# Designing a nanobody against SdhE

The target is the FAD assembly factor SdhE from Gammaproteobacteria.

Target sequence: MDSIKRARLGWRCRRGMRELDVLLMRYMDRDYERADAAEQAAFETLLDFQDPEILDLLTGRLTAQDVRLQDVVERLLSND

Starting nanobody, numbered sequentially along the chain: QVQLQESGGGLVQAGGSLRLSCAASGTTSSINATGWYRQAPGKERELVASIYSSGTTLYADSVKGRFTISRDNAKNTVYLQMNSLKPEDTAVYYCAVRTRNPRNPFGYDYYWGQGTQVTVSS

Predicted starting complex, target first:
Amino acid sequence: MDSIKRARLGWRCRRGMRELDVLLMRYMDRDYERADAAEQAAFETLLDFQDPEILDLLTGRLTAQDVRLQDVVERLLSND
Amino acid sequence: QVQLQESGGGLVQAGGSLRLSCAASGTTSSINATGWYRQAPGKERELVASIYSSGTTLYADSVKGRFTISRDNAKNTVYLQMNSLKPEDTAVYYCAVRTRNPRNPFGYDYYWGQGTQVTVSS
């Protein structure tokens, strides 16, 4: 992955909310480069959401219709 | 600066359908997301559905499978098709848009409609 692209994604992950920042940066460190292109695009789309929407996706109050977005949500919650 | 006009609310029997419309005017090219929210008496306002400029849609679990959010870009209008309505769906429904702030690419401005009443009788 292009180092400029990684830096830009890293900036988008830092939202100013500790719990959310930890999960988003963990995905970047653990999962992003290993994910297929569709999942990578879904993660980038999720970064466009409002913080309350991301939190509601994580708690199940909201559901994304795109199954690849739901795959990202499941990865974000996983402690493997 | 974006102005929103909501329409389509009303009284309907349980099991019925309504389509809400949210027409946007002004600097609409900056709109990143449009959402429908609802507030029942004595309850907090809650997000029902949102649609992003990418086409991505999100739904509250309580309306999943019954409501559909969509956009007509030519008309700058976002719709909420509400099917299989229940008395629990009774609320004032608000349209809101989020616009990118040109002075801060990570900042957003929000604009709200005045609300439209939806009443579902049993």
């Amino acid at each position: 992955m292009d180092s400029i692209k990684r830096a830009r994604l890293g900036w988008r992950c830092r939202r100013g909310m500790r719990e959310l920042d930890v999960l988003l940066m963990r995905y970047m460190d653990r999962d992003y480069e290993r994910a297929d292109a569709a999942e990578q695009a879904a993660f980038e789309t999720l970064l466009d959401f409002q913080d309350p929407e991301i939190l509601d996706l994580l708690t199940g109050r909201l559901t994304a219709q795109d199954v690849r977005l739901q795959d990202v949500v499941e990865r974000l919650l996983s402690n493997d | 600066q974006v102005q929103l006009q909501e329409s389509g609310g009303g009284l309907v029997q349980a099991g019925g359908s309504l389509r809400l419309s949210c027409a946007a005017s002004g600097t609409t090219s900056s709109i990143n997301a449009t959402g429908w929210y609802r507030q029942a008496p004595g309850k907090e306002r809650e997000l029902v559905a949102s649609i992003y400029s990418s086409g991505t849609t999100l739904y509250a679990d309580s309306v999943k499978g019954r409501f559909t959010i969509s956009r007509d870009n030519a008309k700058n209008t976002v719709y909420l098709q509400m099917n299989s309505l229940k008395p629990e769906d009774t609320a004032v429904y608000y349209c809101a848009v989020r616009t990118r702030n040109p002075r801060n690419p990570f900042g957003y401005d929000y604009y709200w409609g005045q609300g439209t009443q939806v009443t579902v009788s049993s």

All structures and binding outcomes described here are computed predictions, not measurements.

## 1. L58F and Y110M

Together, L58F in CDR2 and Y110M in CDR3 are expected to reduce affinity sharply. In the starting binder, Leu58 nestles among the target's Phe49, Glu53, Leu57 and Ala64, while Tyr110 hydrogen-bonds to the target's Gln50. The variant cannot be placed reliably on the target. Phenylalanine may crowd the leucine's site, and methionine lacks tyrosine's hydroxyl, but their effects cannot be separated.

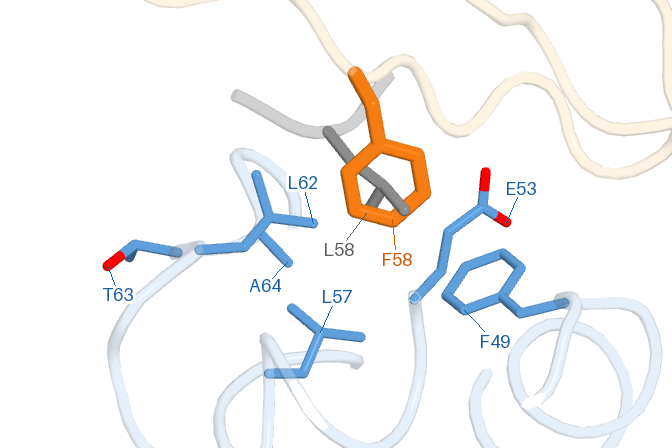
L58F near the target's Phe49, Glu53, Leu57 and Ala64, with the old side chain gray, the new one orange and target residues blue. These views use one predicted model apiece and draw its polar contacts as dashes; the text follows the consensus of the predictions, so the two can differ.

## 2. S54D

The CDR2 substitution S54D is expected to reduce affinity. Ser54 only grazes the target's Thr45, and with aspartate there the binding mode becomes uncertain. So faint a contact does not explain the loss, and the starting design stays.

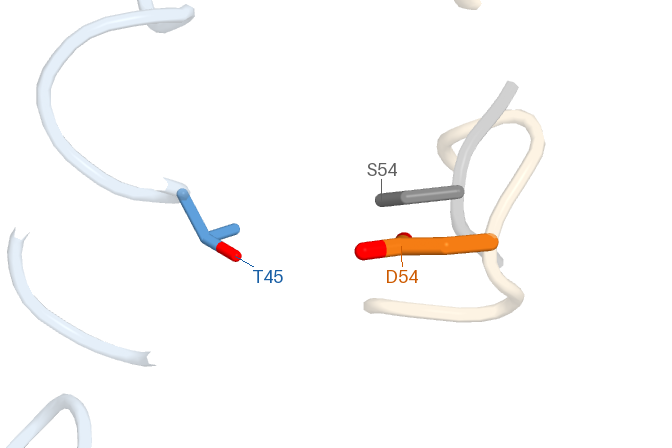
S54D beside the target's Thr45.

## 3. N32L

N32L, in CDR1, is expected to enhance affinity greatly, and this variant becomes the best design so far. Asparagine and leucine both just brush the target's Asp48, so the contacts do not account for the gain. Leucine is similar in size but nonpolar, and might help by settling the binder's own loops.

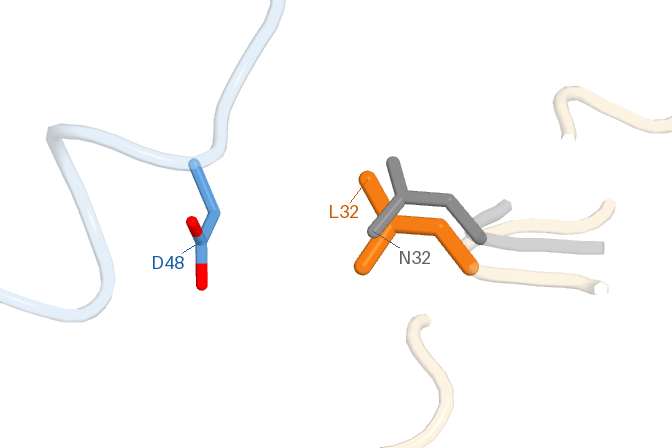
N32L beside the target's Asp48.

## 4. L58R and Y59N

A large drop in affinity is expected from L58R with Y59N, both in CDR2. In the best design so far, Leu58 lies against the target's Phe49, Glu53 and Ala64. Tyr59 shares a backbone hydrogen bond with the target's Thr63 and rests on its Gln65. No dependable complex emerges for the variant. Arginine's charge plausibly suits the largely greasy patch poorly, though asparagine could also contribute.

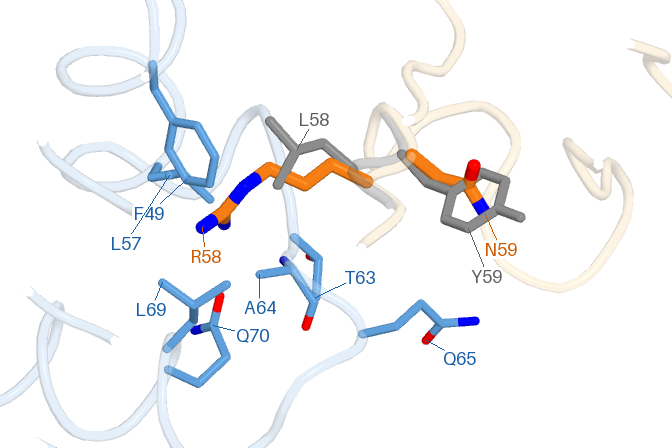
L58R and Y59N, laid onto the earlier design's pose, near the target's Phe49, Leu57, Thr63, Ala64 and Gln65.

## 5. S54T and Y108I

Pairing S54T with Y108I in CDR3 is expected to reduce affinity. Ser54 and Tyr108 lightly touch the target's Thr45 and Asp48, respectively, and neither replacement keeps a consistent contact. Both new side chains branch close to the backbone, which could alter loop shape, but the cause remains unclear.

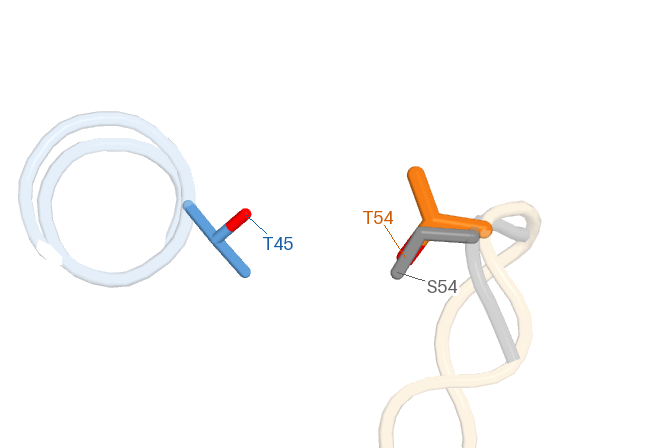
S54T beside the target's Thr45.

## 6. R98S and Y110Q

Affinity is expected to fall with the CDR3 substitutions R98S and Y110Q. Arg98 hydrogen-bonds to the backbone of the target's Asp48 and leans on its Gln50, which also bonds to the binder's Tyr110. In the variant, the short Ser98 bonds to Gln50 instead of Asp48, and Gln110 only skims Gln50. One new bond apparently cannot replace the two lost.

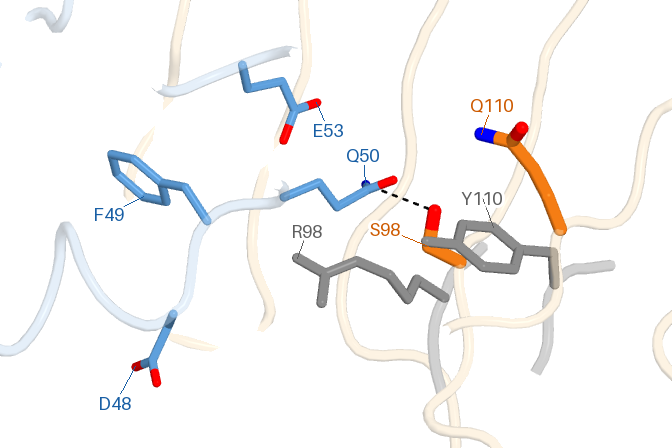
R98S and Y110Q near the target's Asp48, Phe49, Gln50 and Glu53.

## 7. Y52R

Y52R, in CDR2, is expected to reduce affinity severely. Tyr52 fits against the target's Asp48, Phe49 and Glu53 and hydrogen-bonds to that glutamate. Arginine might seem a natural partner for two acidic residues, yet the variant finds no convincing position. Charge alone probably cannot replace a rigid ring that both fills space and positions a hydrogen-bond donor.

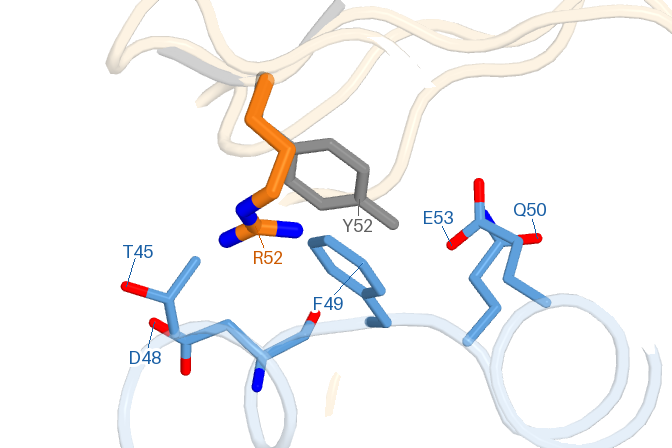
Y52R near the target's Asp48, Phe49, Gln50 and Glu53.

## 8. L58D and R98L

The combination of L58D and R98L is expected to reduce affinity by a wide margin. Its arrangement on the target is unresolved, but both substitutions have plausible costs. Asp58 would bring negative charge beside the target's Phe49 and Glu53, and the Leu98 side chain cannot donate arginine's hydrogen bond to the target's Asp48 backbone.

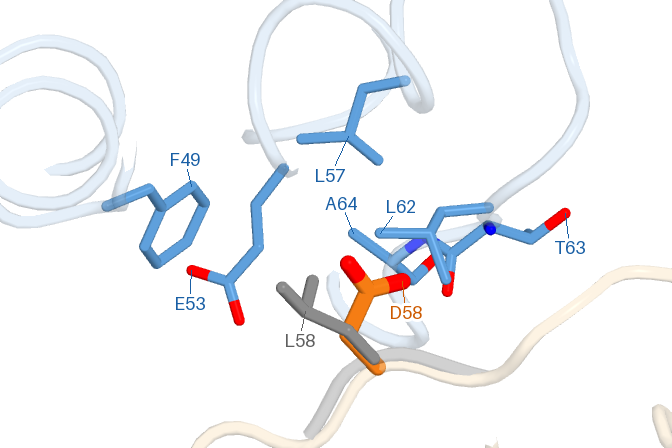
L58D, laid onto the earlier design's pose, near the target's Phe49, Glu53, Leu57 and Ala64.

## 9. Y108D

Y108D is expected to leave affinity about the same. The marginal contact between Tyr108 and the target's Asp48 disappears, while the binder's framework Asp61 gains contact with the target's Arg61. Tolerance of such a different side chain suggests that position 108 contributes little. The N32L design remains the best so far.

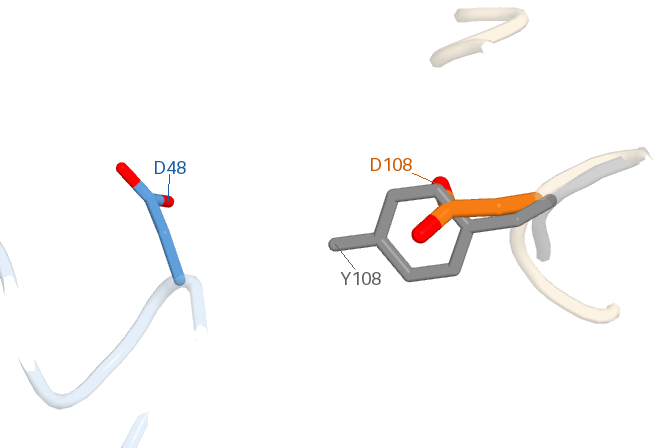
Y108D near the target's Asp48.

## 10. Y52F and R98L

With Y52F and R98L together, much weaker affinity is expected. The substitutions remove the hydroxyl that bonds to the target's Glu53 and the guanidinium group that bonds to its Asp48 backbone. No reliable binding geometry results, and this pair cannot show which loss matters more.

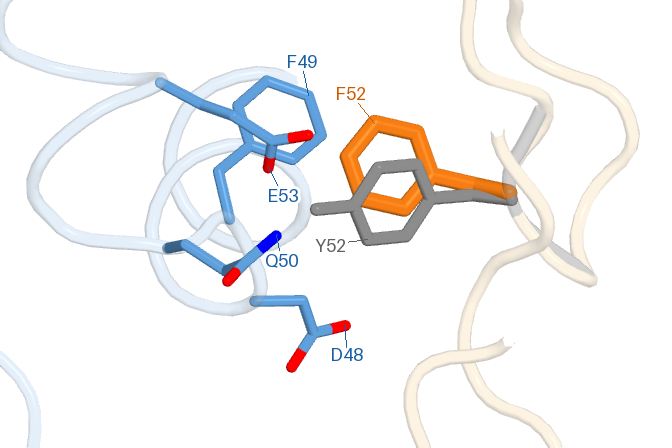
Y52F, laid onto the earlier design's pose, near the target's Asp48, Phe49, Gln50 and Glu53.

## 11. Y52F

On its own, Y52F is also expected to reduce affinity sharply. Phe52 still meets the target's Phe49 but loses Asp48 and Glu53, and the binder's Leu58 loses Glu53 too. The binder's Arg98 forms a salt bridge with Glu53 and its Tyr108 bonds to the Asp48 backbone, without making up the deficit. Since only a hydroxyl is removed, that group's bond to Glu53 probably organizes the surrounding packing.

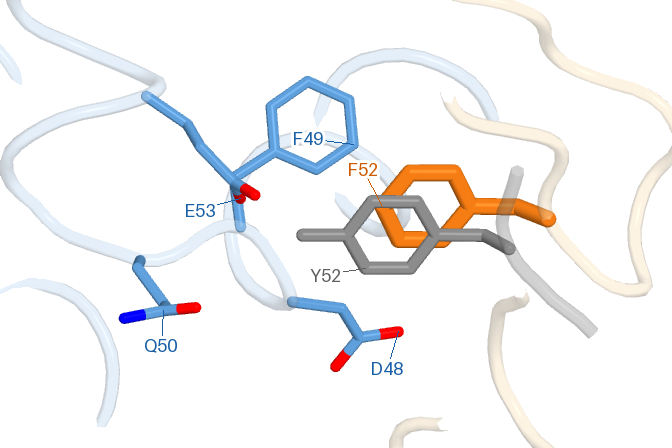
Y52F near the target's Asp48, Phe49, Gln50 and Glu53.

## 12. S54D and F106L

S54D with F106L in CDR3 is expected to enhance affinity, and both carry forward with N32L as the best design so far. Asp54 hydrogen-bonds to the target's Thr45, which serine only grazed. Leu106 brushes the target's Arg12, whereas phenylalanine had no lasting contact, and the binder's Asp61 settles against the target's Arg61.

Neither substitution can take sole credit. S54D alone was unfavorable in variant 2, so any benefit from it seems to depend on Leu32, Leu106 or both.

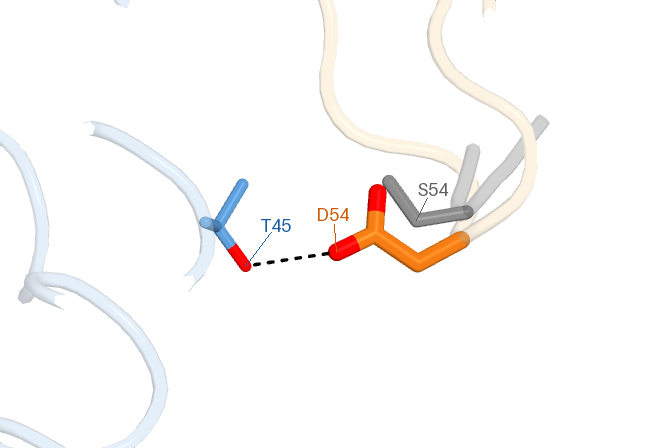
S54D beside the target's Thr45.

## 13. L32F and Y108D

Introducing L32F and Y108D is expected to reduce affinity. Phe32, like leucine, only skims the target's Asp48, and Asp108 drifts out of contact with it. Elsewhere, the binder's Tyr52 loses its packing against the target's Glu53. Because Y108D was neutral in an earlier background, the bulkier Phe32 is the likelier cause, though this is not isolated.

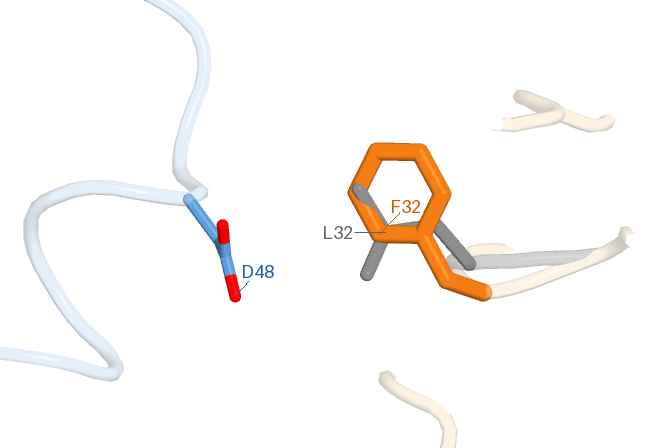
L32F beside the target's Asp48.

## 14. S50E and Y52M

A steep loss of affinity is expected from the CDR2 pair S50E and Y52M. Ser50 and Tyr52 both hydrogen-bond to the target's Glu53. In the variant, Glu50 places a like charge beside it, and Met52 touches only the target's Asp48 and Phe49. The binder's Thr56 loses Phe49 and its Leu58 loses Glu53. Again Arg98 forms a salt bridge with Glu53, apparently a poor exchange for the two neutral donors.

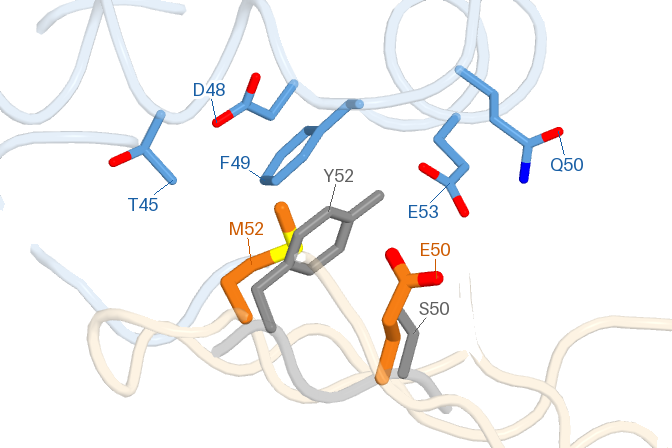
S50E and Y52M near the target's Asp48, Phe49, Gln50 and Glu53.

## 15. Y52E

Y52E is expected to reduce affinity greatly. The tyrosine's ring and hydroxyl give way to a carboxylate, and the variant has no trustworthy placement. Repulsion from the target's Asp48 and Glu53 probably compounds the loss of packing and hydrogen bonding.

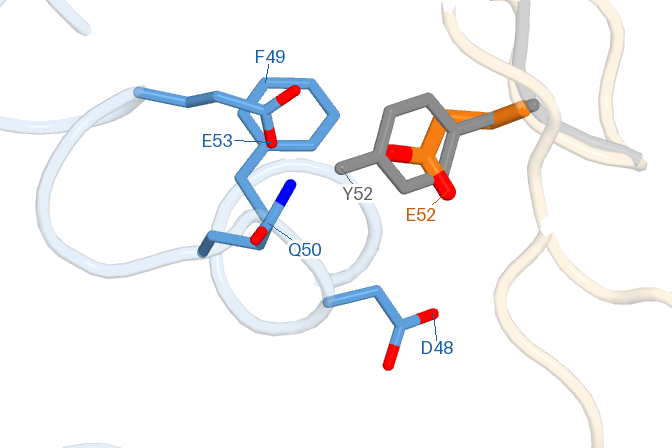
Y52E, laid onto the earlier design's pose, near the target's Asp48, Phe49, Gln50 and Glu53.

## 16. Y59S and Y108F

Little change in affinity is expected from Y59S with Y108F, and neither is kept. Ser59 preserves the backbone hydrogen bond to the target's Thr63 but gives up contact with its Gln65. Phe108 no longer brushes the target's Asp48, and the binder's Lys64 leaves Thr63. Position 59 therefore seems to contribute mainly through its backbone.

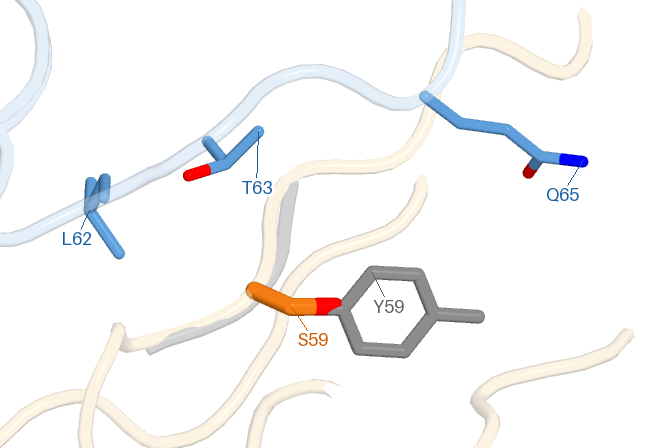
Y59S near the target's Leu62, Thr63 and Gln65.

## What SdhE wants from a binder

The best design overall is variant 12, carrying N32L, S54D and F106L. It is expected to bind far more tightly than the starting nanobody, with moderate confidence in the modelled interface.

Final sequence: QVQLQESGGGLVQAGGSLRLSCAASGTTSSILATGWYRQAPGKERELVASIYSDGTTLYADSVKGRFTISRDNAKNTVYLQMNSLKPEDTAVYYCAVRTRNPRNPLGYDYYWGQGTQVTVSS

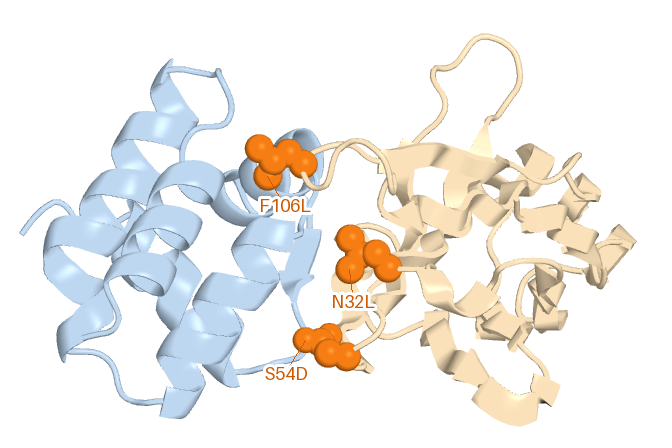
The final complex, with the target pale blue, the binder pale orange and side chains that differ from the start as orange spheres.

The predictions favor a CDR2 built around the target's Phe49 and Glu53. Binder position 52 needs tyrosine, supplying both ring and hydroxyl, with Ser50 as another neutral donor to Glu53. Position 58 appears to suit a medium-sized hydrophobic side chain such as leucine, although it was never changed alone. Backbone hydrogen bonds from binder residues 57, 59 and 61 to the target's Gln65, Thr63 and Arg61, respectively, extend the interface.

The target's Asp48 and Gln50 favor polar partners. In the final model, the binder's Arg98 bonds to the Asp48 backbone, Arg100 forms a salt bridge with Asp48, and framework Tyr37 bonds to Gln50. At the binder's margins, the predictions favor leucine at 32 and, with it, Asp54 and Leu106 together, while position 108 is comparatively permissive.

They argue against replacing the binder's Tyr52, placing acidic groups beside the target's Glu53, putting charge or extra bulk at binder position 58, and giving up Arg98.